# A nanobody on the helices of a BPL/LPL domain protein

The surface this nanobody covers is mostly helical, with nonpolar side chains lying among charged ones. It belongs to a BPL/LPL catalytic domain-containing protein from Desulfovibrio. All structures and binding effects here are predicted by computation, and none comes from an experiment.

Target sequence: MGRGQLRRQWVSPPGNVYASVVLPQPGPGWSELLPLLAGWCFSRALEGLGFPVRLKWPNDFLLYDRKVAGMLLEERGGRLVLGVGLNLASVPDPGSLRQGCAVPAGTLCADGPLPGPLSLWTALVNAVRKGYTDSSDVVDPSHFPSLVTERLAWMGRRVLVVDGEESAYPARIMGLSDRGGLLLERDGRTEVLFSGSVAPL

Starting nanobody: QVQLVESGGGLVQVGGSLRLSCVVSGSIPRIISMGWYRQAPGKRREMVADILESGKTNYAGSVKGRFTISRDNAKKTSYLQMNNVKPEDTGVYYCRLITYLDYWGQGTQVTVSS

Predicted starting complex, target first:
């Protein structure tokens, strides 16, 4: 008998971890900021586990400019479901624990192997839920994008913006708008992007 | 463990000045923000000012131009300089540290009297 849906998603494929977290609806003023709130909570939880990630807007997480995690927030039946995936190096066999560990997750390889997938996800889920409640209860939504900007990948850099069909153009990342859009500088003008993606030039 | 110790609260006359200090000690994770919040009786705790890792400062509209936040990273201390205080500035002032966790001080009372 399986251990439930999260654990089954958890097991496949090797080296990657996937789970879902059900979150309560936040208070007023958060609806347009939900993806940022989820990203904030997830990034802080990862940092607490030794992974000082940056949020690649809108829903990817970079460690040293490599994608190590992604998220997707969906609403199902009035509930918020946060799907998260974490790309980890496989737990090495005893012979591969030699020095020179290149675990992309940073500090976890310093003192031994990664924790098992279930233990890792349990700690992550608990940290996300706690941070979500703490943030949505106390932080003013109007101030929140400024906090997230402190953890935004590629702040101040020029990037390639992919905005829809075949539209791609260079722009400089300037921060986040009050409604959670990506602020861009292009040809001396500020623009706001609410959907799309960014990539290195 | 992280500890936050506020000092500098007390009684101050309308139009006067007060300087609050918050010293952070212990094994401190990377700081995202150091800030001050306040709570008047019967009201929710509200942000007064903060200073972000980048050095950007933010202020509540009610204190802008009168209060100044600053920090000394070497001493792990934030300061709130309160000038031209008003009766509505009365409340308990809490130091807050945001890292991958949130930390709060115990609060220091500021009372503005005429």

Residues are numbered sequentially along each chain, without an antibody numbering scheme. The covered surface includes the target's Trp40, Arg44, Glu47 and Gly48, together with a stretch from Asp134 to Arg151. Each variant is made from the best design so far and compared with it.

## CDR2 and its neighbours

What happens with Asn58 to Ser, a change to a CDR2 residue that packs against the target's His143? Predicted affinity is much lower, and the variant has no reliable bound position. Serine is still polar but shorter, so it may fail to reach the histidine ring.

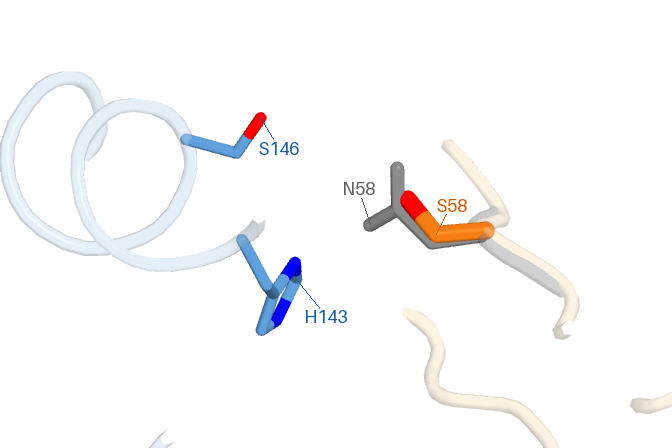
Asn58 to Ser, laid onto the earlier pose near the target's His143 and Ser146, with the old side chain gray, the new one orange and target residues blue. In every panel, a dashed line is a polar contact in that particular model; the text counts only contacts that most of the models share.

How does the binder fare with Arg30 to Tyr, Ser33 to Thr and Ser54 to His together? Arg30 lies near the target's similarly charged Arg54 and Arg151, Ser33 grazes its Leu147, and Ser54 makes backbone and side-chain hydrogen bonds with its Glu150. The variant scores far below the starting design, with no dependable placement. Disturbing the bonds to Glu150 could outweigh any relief of charge repulsion, though the three effects cannot be separated.

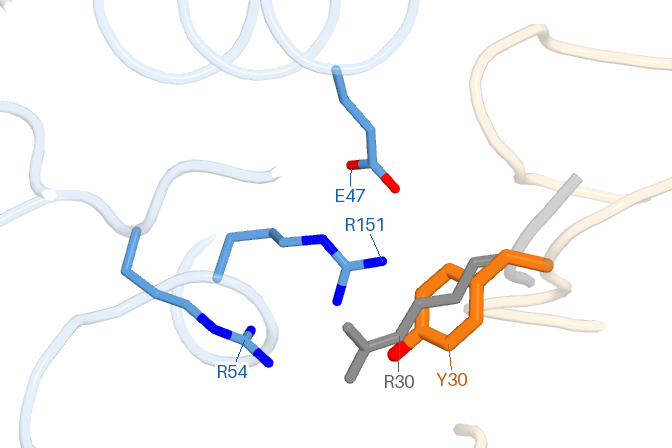
Arg30 to Tyr, laid onto the earlier pose, with the target's Glu47, Arg54 and Arg151.

What about Glu53 to Gly, Asn58 to His and Leu101 to Asn? Glu53 forms a salt bridge with the target's Arg151 and a backbone hydrogen bond with its Glu150, despite their shared negative charge. Asn58 rests on the target's His143, and Leu101 brushes its Arg44. Predicted affinity decreases sharply, and no convincing complex emerges. Glycine cannot make the salt bridge and may loosen the loop, which makes it a plausible but unproven cause.

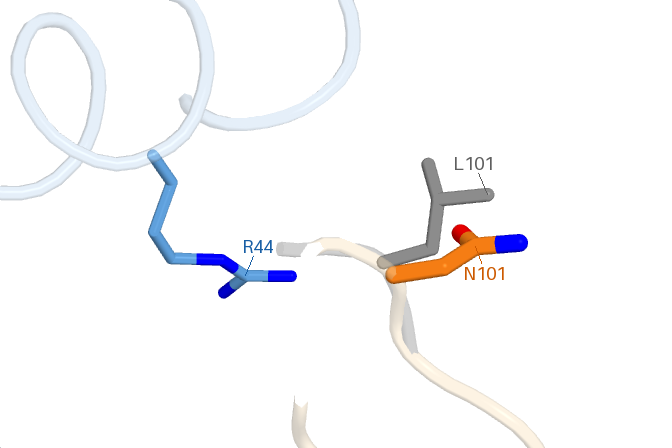
Leu101 to Asn, laid onto the earlier pose beside the target's Arg44.

What does Leu52 to Gly do, where the leucine packs against the target's Ser146 and Glu150? It is expected to reduce affinity greatly, leaving the binding position uncertain. Even polar residues offer carbon atoms to pack against, and removing the leucine side chain probably leaves that surface uncovered.

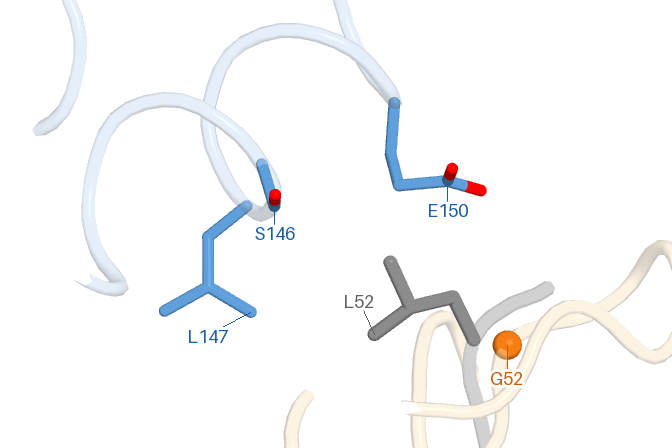
Leu52 to Gly, laid onto the earlier pose, with the target's Ser146, Leu147 and Glu150.

## CDR3 and the patch around the target's Trp40

Does Ile98 to Leu matter, when the isoleucine sits against the target's Trp40 and Leu147? The modelled interface deteriorates greatly. Leucine touches the same two residues, so the contacts do not explain the loss. Isoleucine branches closer to the backbone, and that shape may fit the patch or support the loop better.

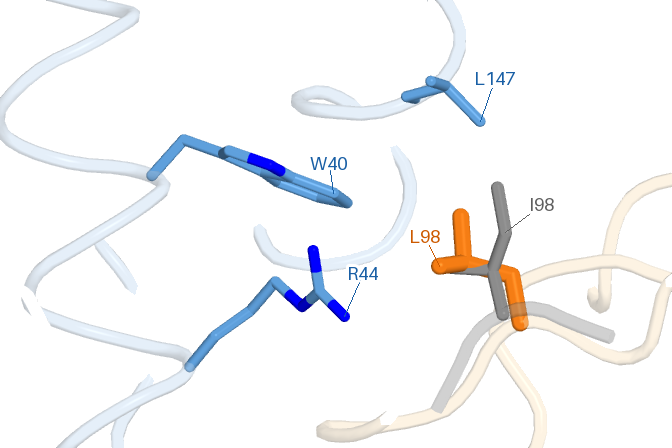
Ile98 to Leu, with the target's Trp40, Arg44 and Leu147.

What follows from Thr99 to Arg, Tyr100 to Phe and Asp102 to Asn? All three original residues engage the target's Arg44, the first two through backbone hydrogen bonds and Asp102 through a salt bridge. Tyr100 also lies on the target's Glu47 and Gly48, while Asp102 is near its similarly charged Asp134. Predicted affinity is lower, and the nanobody binds in a different pose.

Arg99 now hydrogen-bonds to the target's Gln25 and Ser31 and forms a salt bridge with its Glu75. Phe100 packs on the target's Leu73, Glu74, Glu75 and Leu80, and Asn102 makes little contact. Adding a positive charge while removing a negative one probably makes CDR3 a poorer partner for the target's Arg44.

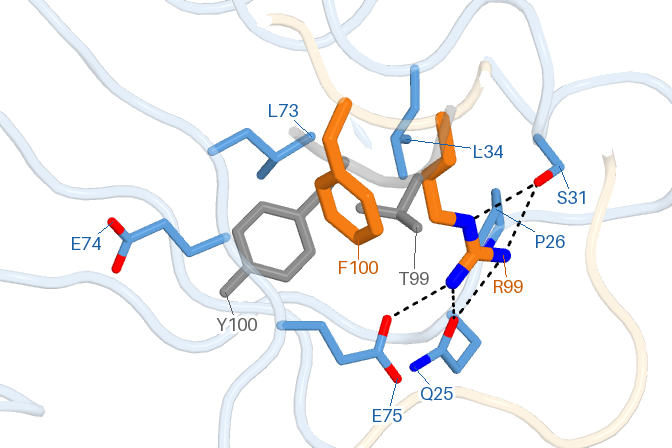
Tyr100 to Phe and Thr99 to Arg, with the old binder laid onto the new pose among target residues including Gln25, Ser31, Leu73 and Glu75.

## CDR1 and CDR2 around the target's Glu150 and Arg151

What is the effect of Arg30 to Ser, Ile31 to Leu and Leu52 to Ile? Arg30 sits near the target's Arg54 and Arg151, Ile31 only skims that Arg151, and Leu52 covers the target's Ser146 and Glu150. The variant scores far below the best design so far and cannot be placed with confidence. Altered branching at position 31 or 52 could disturb a loop, but no single change can be blamed from this variant.

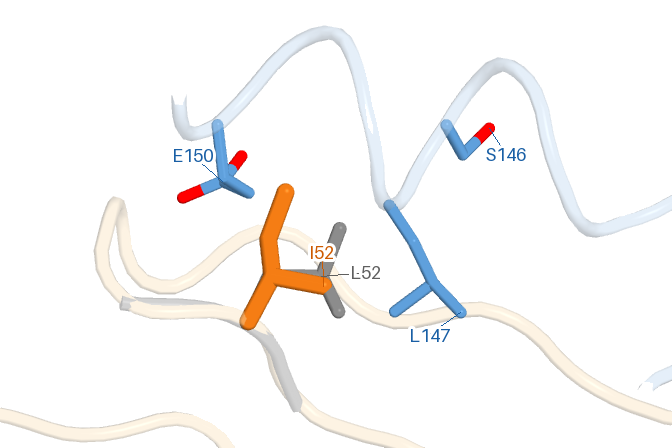
Leu52 to Ile, laid onto the earlier pose, with the target's Ser146, Leu147 and Glu150.

And Ile31 to Leu alone, given that faint contact with the target's Arg151? Predicted affinity is again much lower, with no reliable pose. So slight a contact hardly accounts for this, and Ile31 may instead help shape CDR1. This change could have been enough to sink the previous variant.

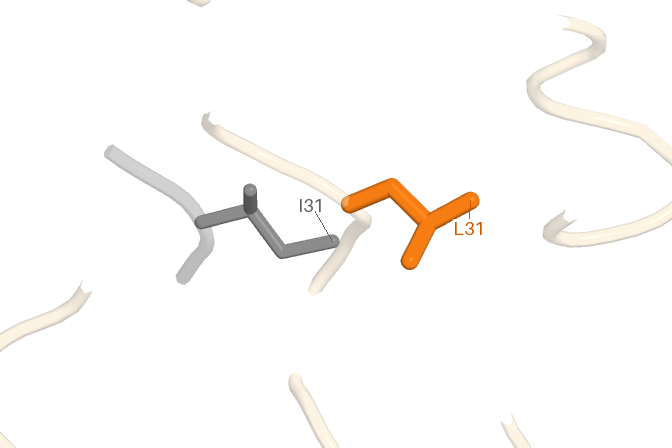
Ile31 to Leu, laid onto the earlier pose, with no target residue close enough to draw.

Where does Ser54 to Tyr lead, replacing the small residue that bonds twice with the target's Glu150? The change is expected to reduce affinity severely, and the complex is no longer well defined. Tyrosine also has a hydroxyl, but carries it at the far end of a bulky ring, probably too far out to stand in for serine's.

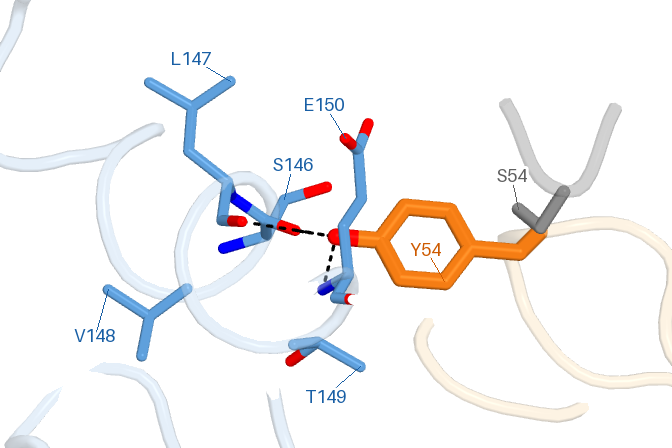
Ser54 to Tyr, beside the target's stretch from Ser146 to Glu150.

## The side facing the target's Val138 and His143

What comes of combining Asn58 to His, Arg96 to Tyr and Leu101 to Ile? Asn58 packs on the target's His143, Arg96 has only glancing contact with its Val138 and Val139, and Leu101 brushes its Arg44. Predicted affinity increases, and all three changes are carried forward.

His58 keeps the contact with His143 and adds a hydrogen bond to the target's Ser146. Tyr96 packs on Val138, a nonpolar partner likely to suit a ring better than a charged group, while Ile101 remains marginal. The credit cannot be assigned, but His58 is evidently acceptable here, suggesting that its companions caused the trouble in its earlier appearance.

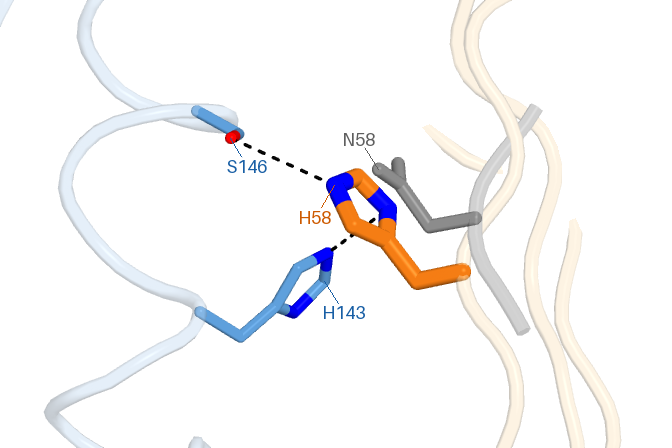
Asn58 to His, with the target's His143 and Ser146.

Does Thr57 to Ile make a difference, when the threonine has no consistent contact with the target? The modelled interface improves, and this variant becomes the best design so far. Ile57 makes no consistent contact either. The hydrogen bond from the binder's Lys56 to the target's Ser146 is lost, as is the packing of Tyr96 on the target's Val138. The contacts leave the gain unexplained, although an indirect effect on the shape of CDR2 is possible.

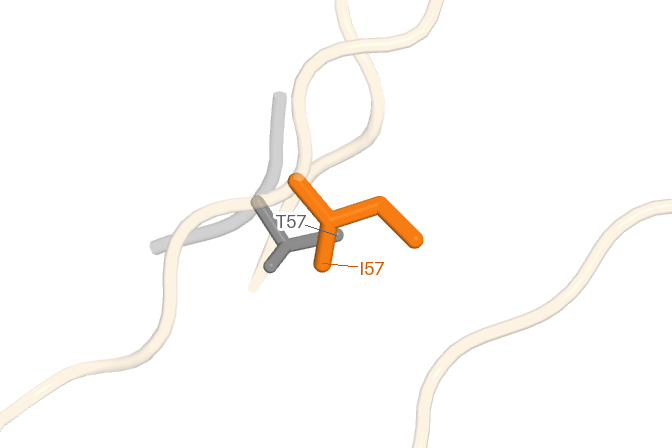
Thr57 to Ile, with no target residue near enough to be shown.

## The loops at the target's Arg44 and Glu150

How does Thr99 to Asp play out, at a position with a backbone hydrogen bond to the target's Arg44? Predicted affinity is lower. That bond survives, and the binder's Ile101 gains a backbone bond to the same arginine. However, Asp99 brings a negative charge close to the target's Glu47, and repulsion may outweigh the extra bond.

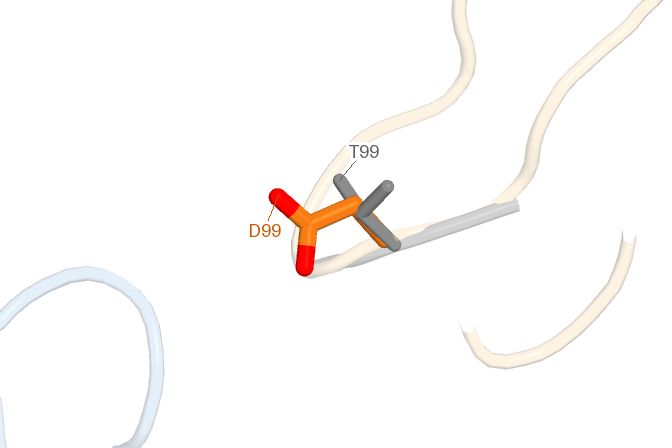
Thr99 to Asp, with no target residue within drawing range.

What if Leu52 to Tyr, Ser54 to Gly and Ile98 to Leu come together? Leu52 packs on the target's Ser146 and Glu150, Ser54 hydrogen-bonds to that glutamate, and Ile98 contacts the target's Trp40 and Leu147. The modelled interface deteriorates badly, with no trustworthy pose. Leu98 was already costly alone and glycine removes the serine hydroxyl, so little can be concluded about Tyr52.

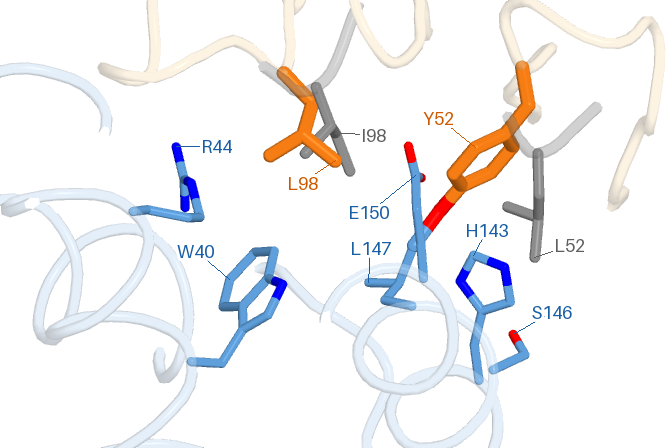
Ile98 to Leu and Leu52 to Tyr, with target residues including Trp40, Ser146, Leu147 and Glu150.

What does Tyr100 to Gly show about a residue that lies on the target's Glu47 and Gly48 and makes a backbone bond with its Arg44? The variant scores below the best design so far. The backbone bond remains, but the packing disappears. A glycine in a helix leaves an open surface where a ring can lie, and covering the target's Gly48 is probably part of what the tyrosine contributes.

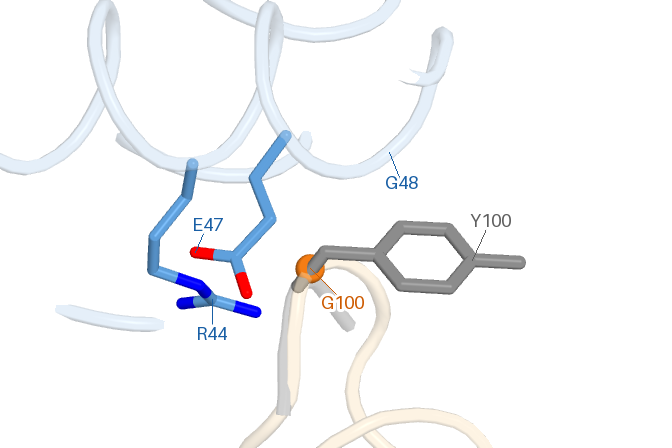
Tyr100 to Gly, with the target's Arg44, Glu47 and Gly48.

How do Leu52 to Tyr, Glu53 to Leu and Thr99 to Asp work as a set? Leu52 rests on the target's Ser146 and Glu150, Glu53 bonds with its Glu150 and Arg151, and Thr99 has the backbone bond to its Arg44. Predicted affinity decreases greatly.

Tyr52 extends its packing to the target's Leu147, but Leu53 loses both bonds. Asp99 keeps its backbone bond, contacts the target's Trp40 and takes up a salt bridge with its Arg151. Elsewhere Tyr96 regains the target's Val138, and Asp102 pairs with its Lys130. Meanwhile the binder's Ile32 leaves Trp40, and its Met47 and Asp50 lose contact with the target's His143. The new contacts apparently fail to make up for those displaced.

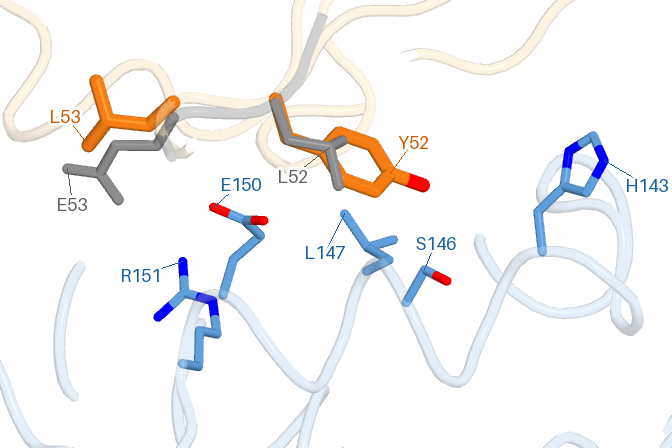
Leu52 to Tyr and Glu53 to Leu, with the target's His143, Ser146, Leu147, Glu150 and Arg151.

What does Ser54 to Val do at the site of the two hydrogen bonds to the target's Glu150? Predicted affinity is much lower. Valine keeps the backbone bond and packs against the glutamate, but has no side-chain donor. Together with the tyrosine result, this suggests that the position needs a hydroxyl held close to the backbone.

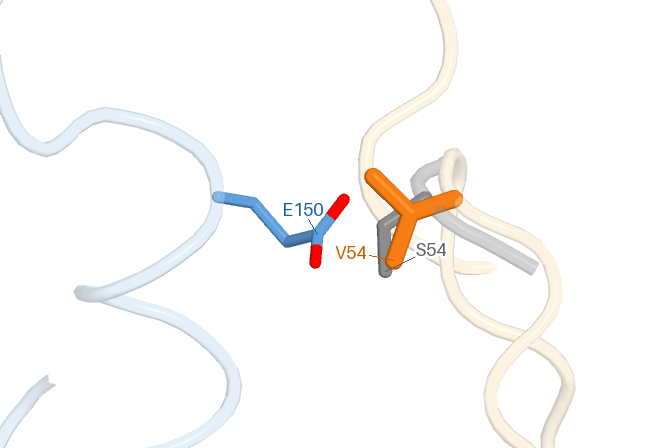
Ser54 to Val, beside the target's Glu150.

What about Ile101 to Leu, restoring the original residue at a position that only grazes the target's Arg44? Predicted affinity is essentially unchanged, and Ile101 stays. Leucine makes the same faint contact. The earlier three-change gain therefore probably owes more to His58, Tyr96 or both.

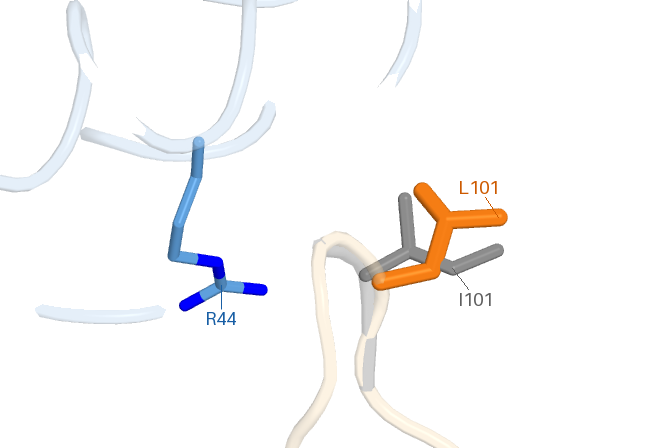
Ile101 to Leu, beside the target's Arg44.

## The interface as a whole

The best design overall carries Thr57 to Ile, Asn58 to His, Arg96 to Tyr and Leu101 to Ile. Its predicted affinity is much higher than that of the starting nanobody, and its interface is modelled with confidence.

Final nanobody: QVQLVESGGGLVQVGGSLRLSCVVSGSIPRIISMGWYRQAPGKRREMVADILESGKIHYAGSVKGRFTISRDNAKKTSYLQMNNVKPEDTGVYYCYLITYIDYWGQGTQVTVSS

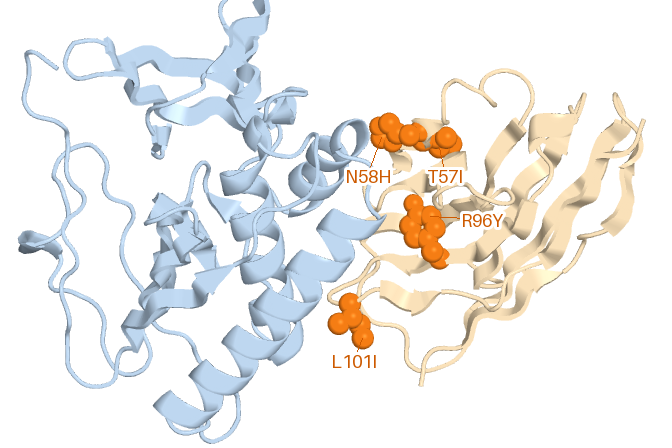
The final complex, with the target pale blue, the binder pale orange and side chains that differ from the start as orange spheres.

In CDR2, the predictions favor leucine at position 52 against the target's Ser146 and Glu150, and serine at 54 to hydrogen-bond with that glutamate. Glu53 supplies a salt bridge to the target's Arg151, though it was never changed alone. His58 joins the binder's Met47 and Asp50 around the target's His143, and isoleucine is preferred to threonine at 57 for reasons the contacts do not reveal.

In CDR3, they favor isoleucine at 98 on the target's Trp40 and Leu147, neutral threonine at 99, and tyrosine at 100 over its Glu47 and Gly48, with Asp102 paired to its Arg44. Tyr96 is retained without an isolated test, and position 101 accepts leucine or isoleucine. In CDR1, Ile32 packs on the target's Trp40, Arg44, Glu150 and Arg151.

The predictions argue against stripping the side chain from binder position 52 or 100, shortening 58 to serine, putting a bulky or nonpolar residue at 54, or adding charge at 99. At positions 31 and 98, even replacing isoleucine with leucine is expected to reduce affinity greatly.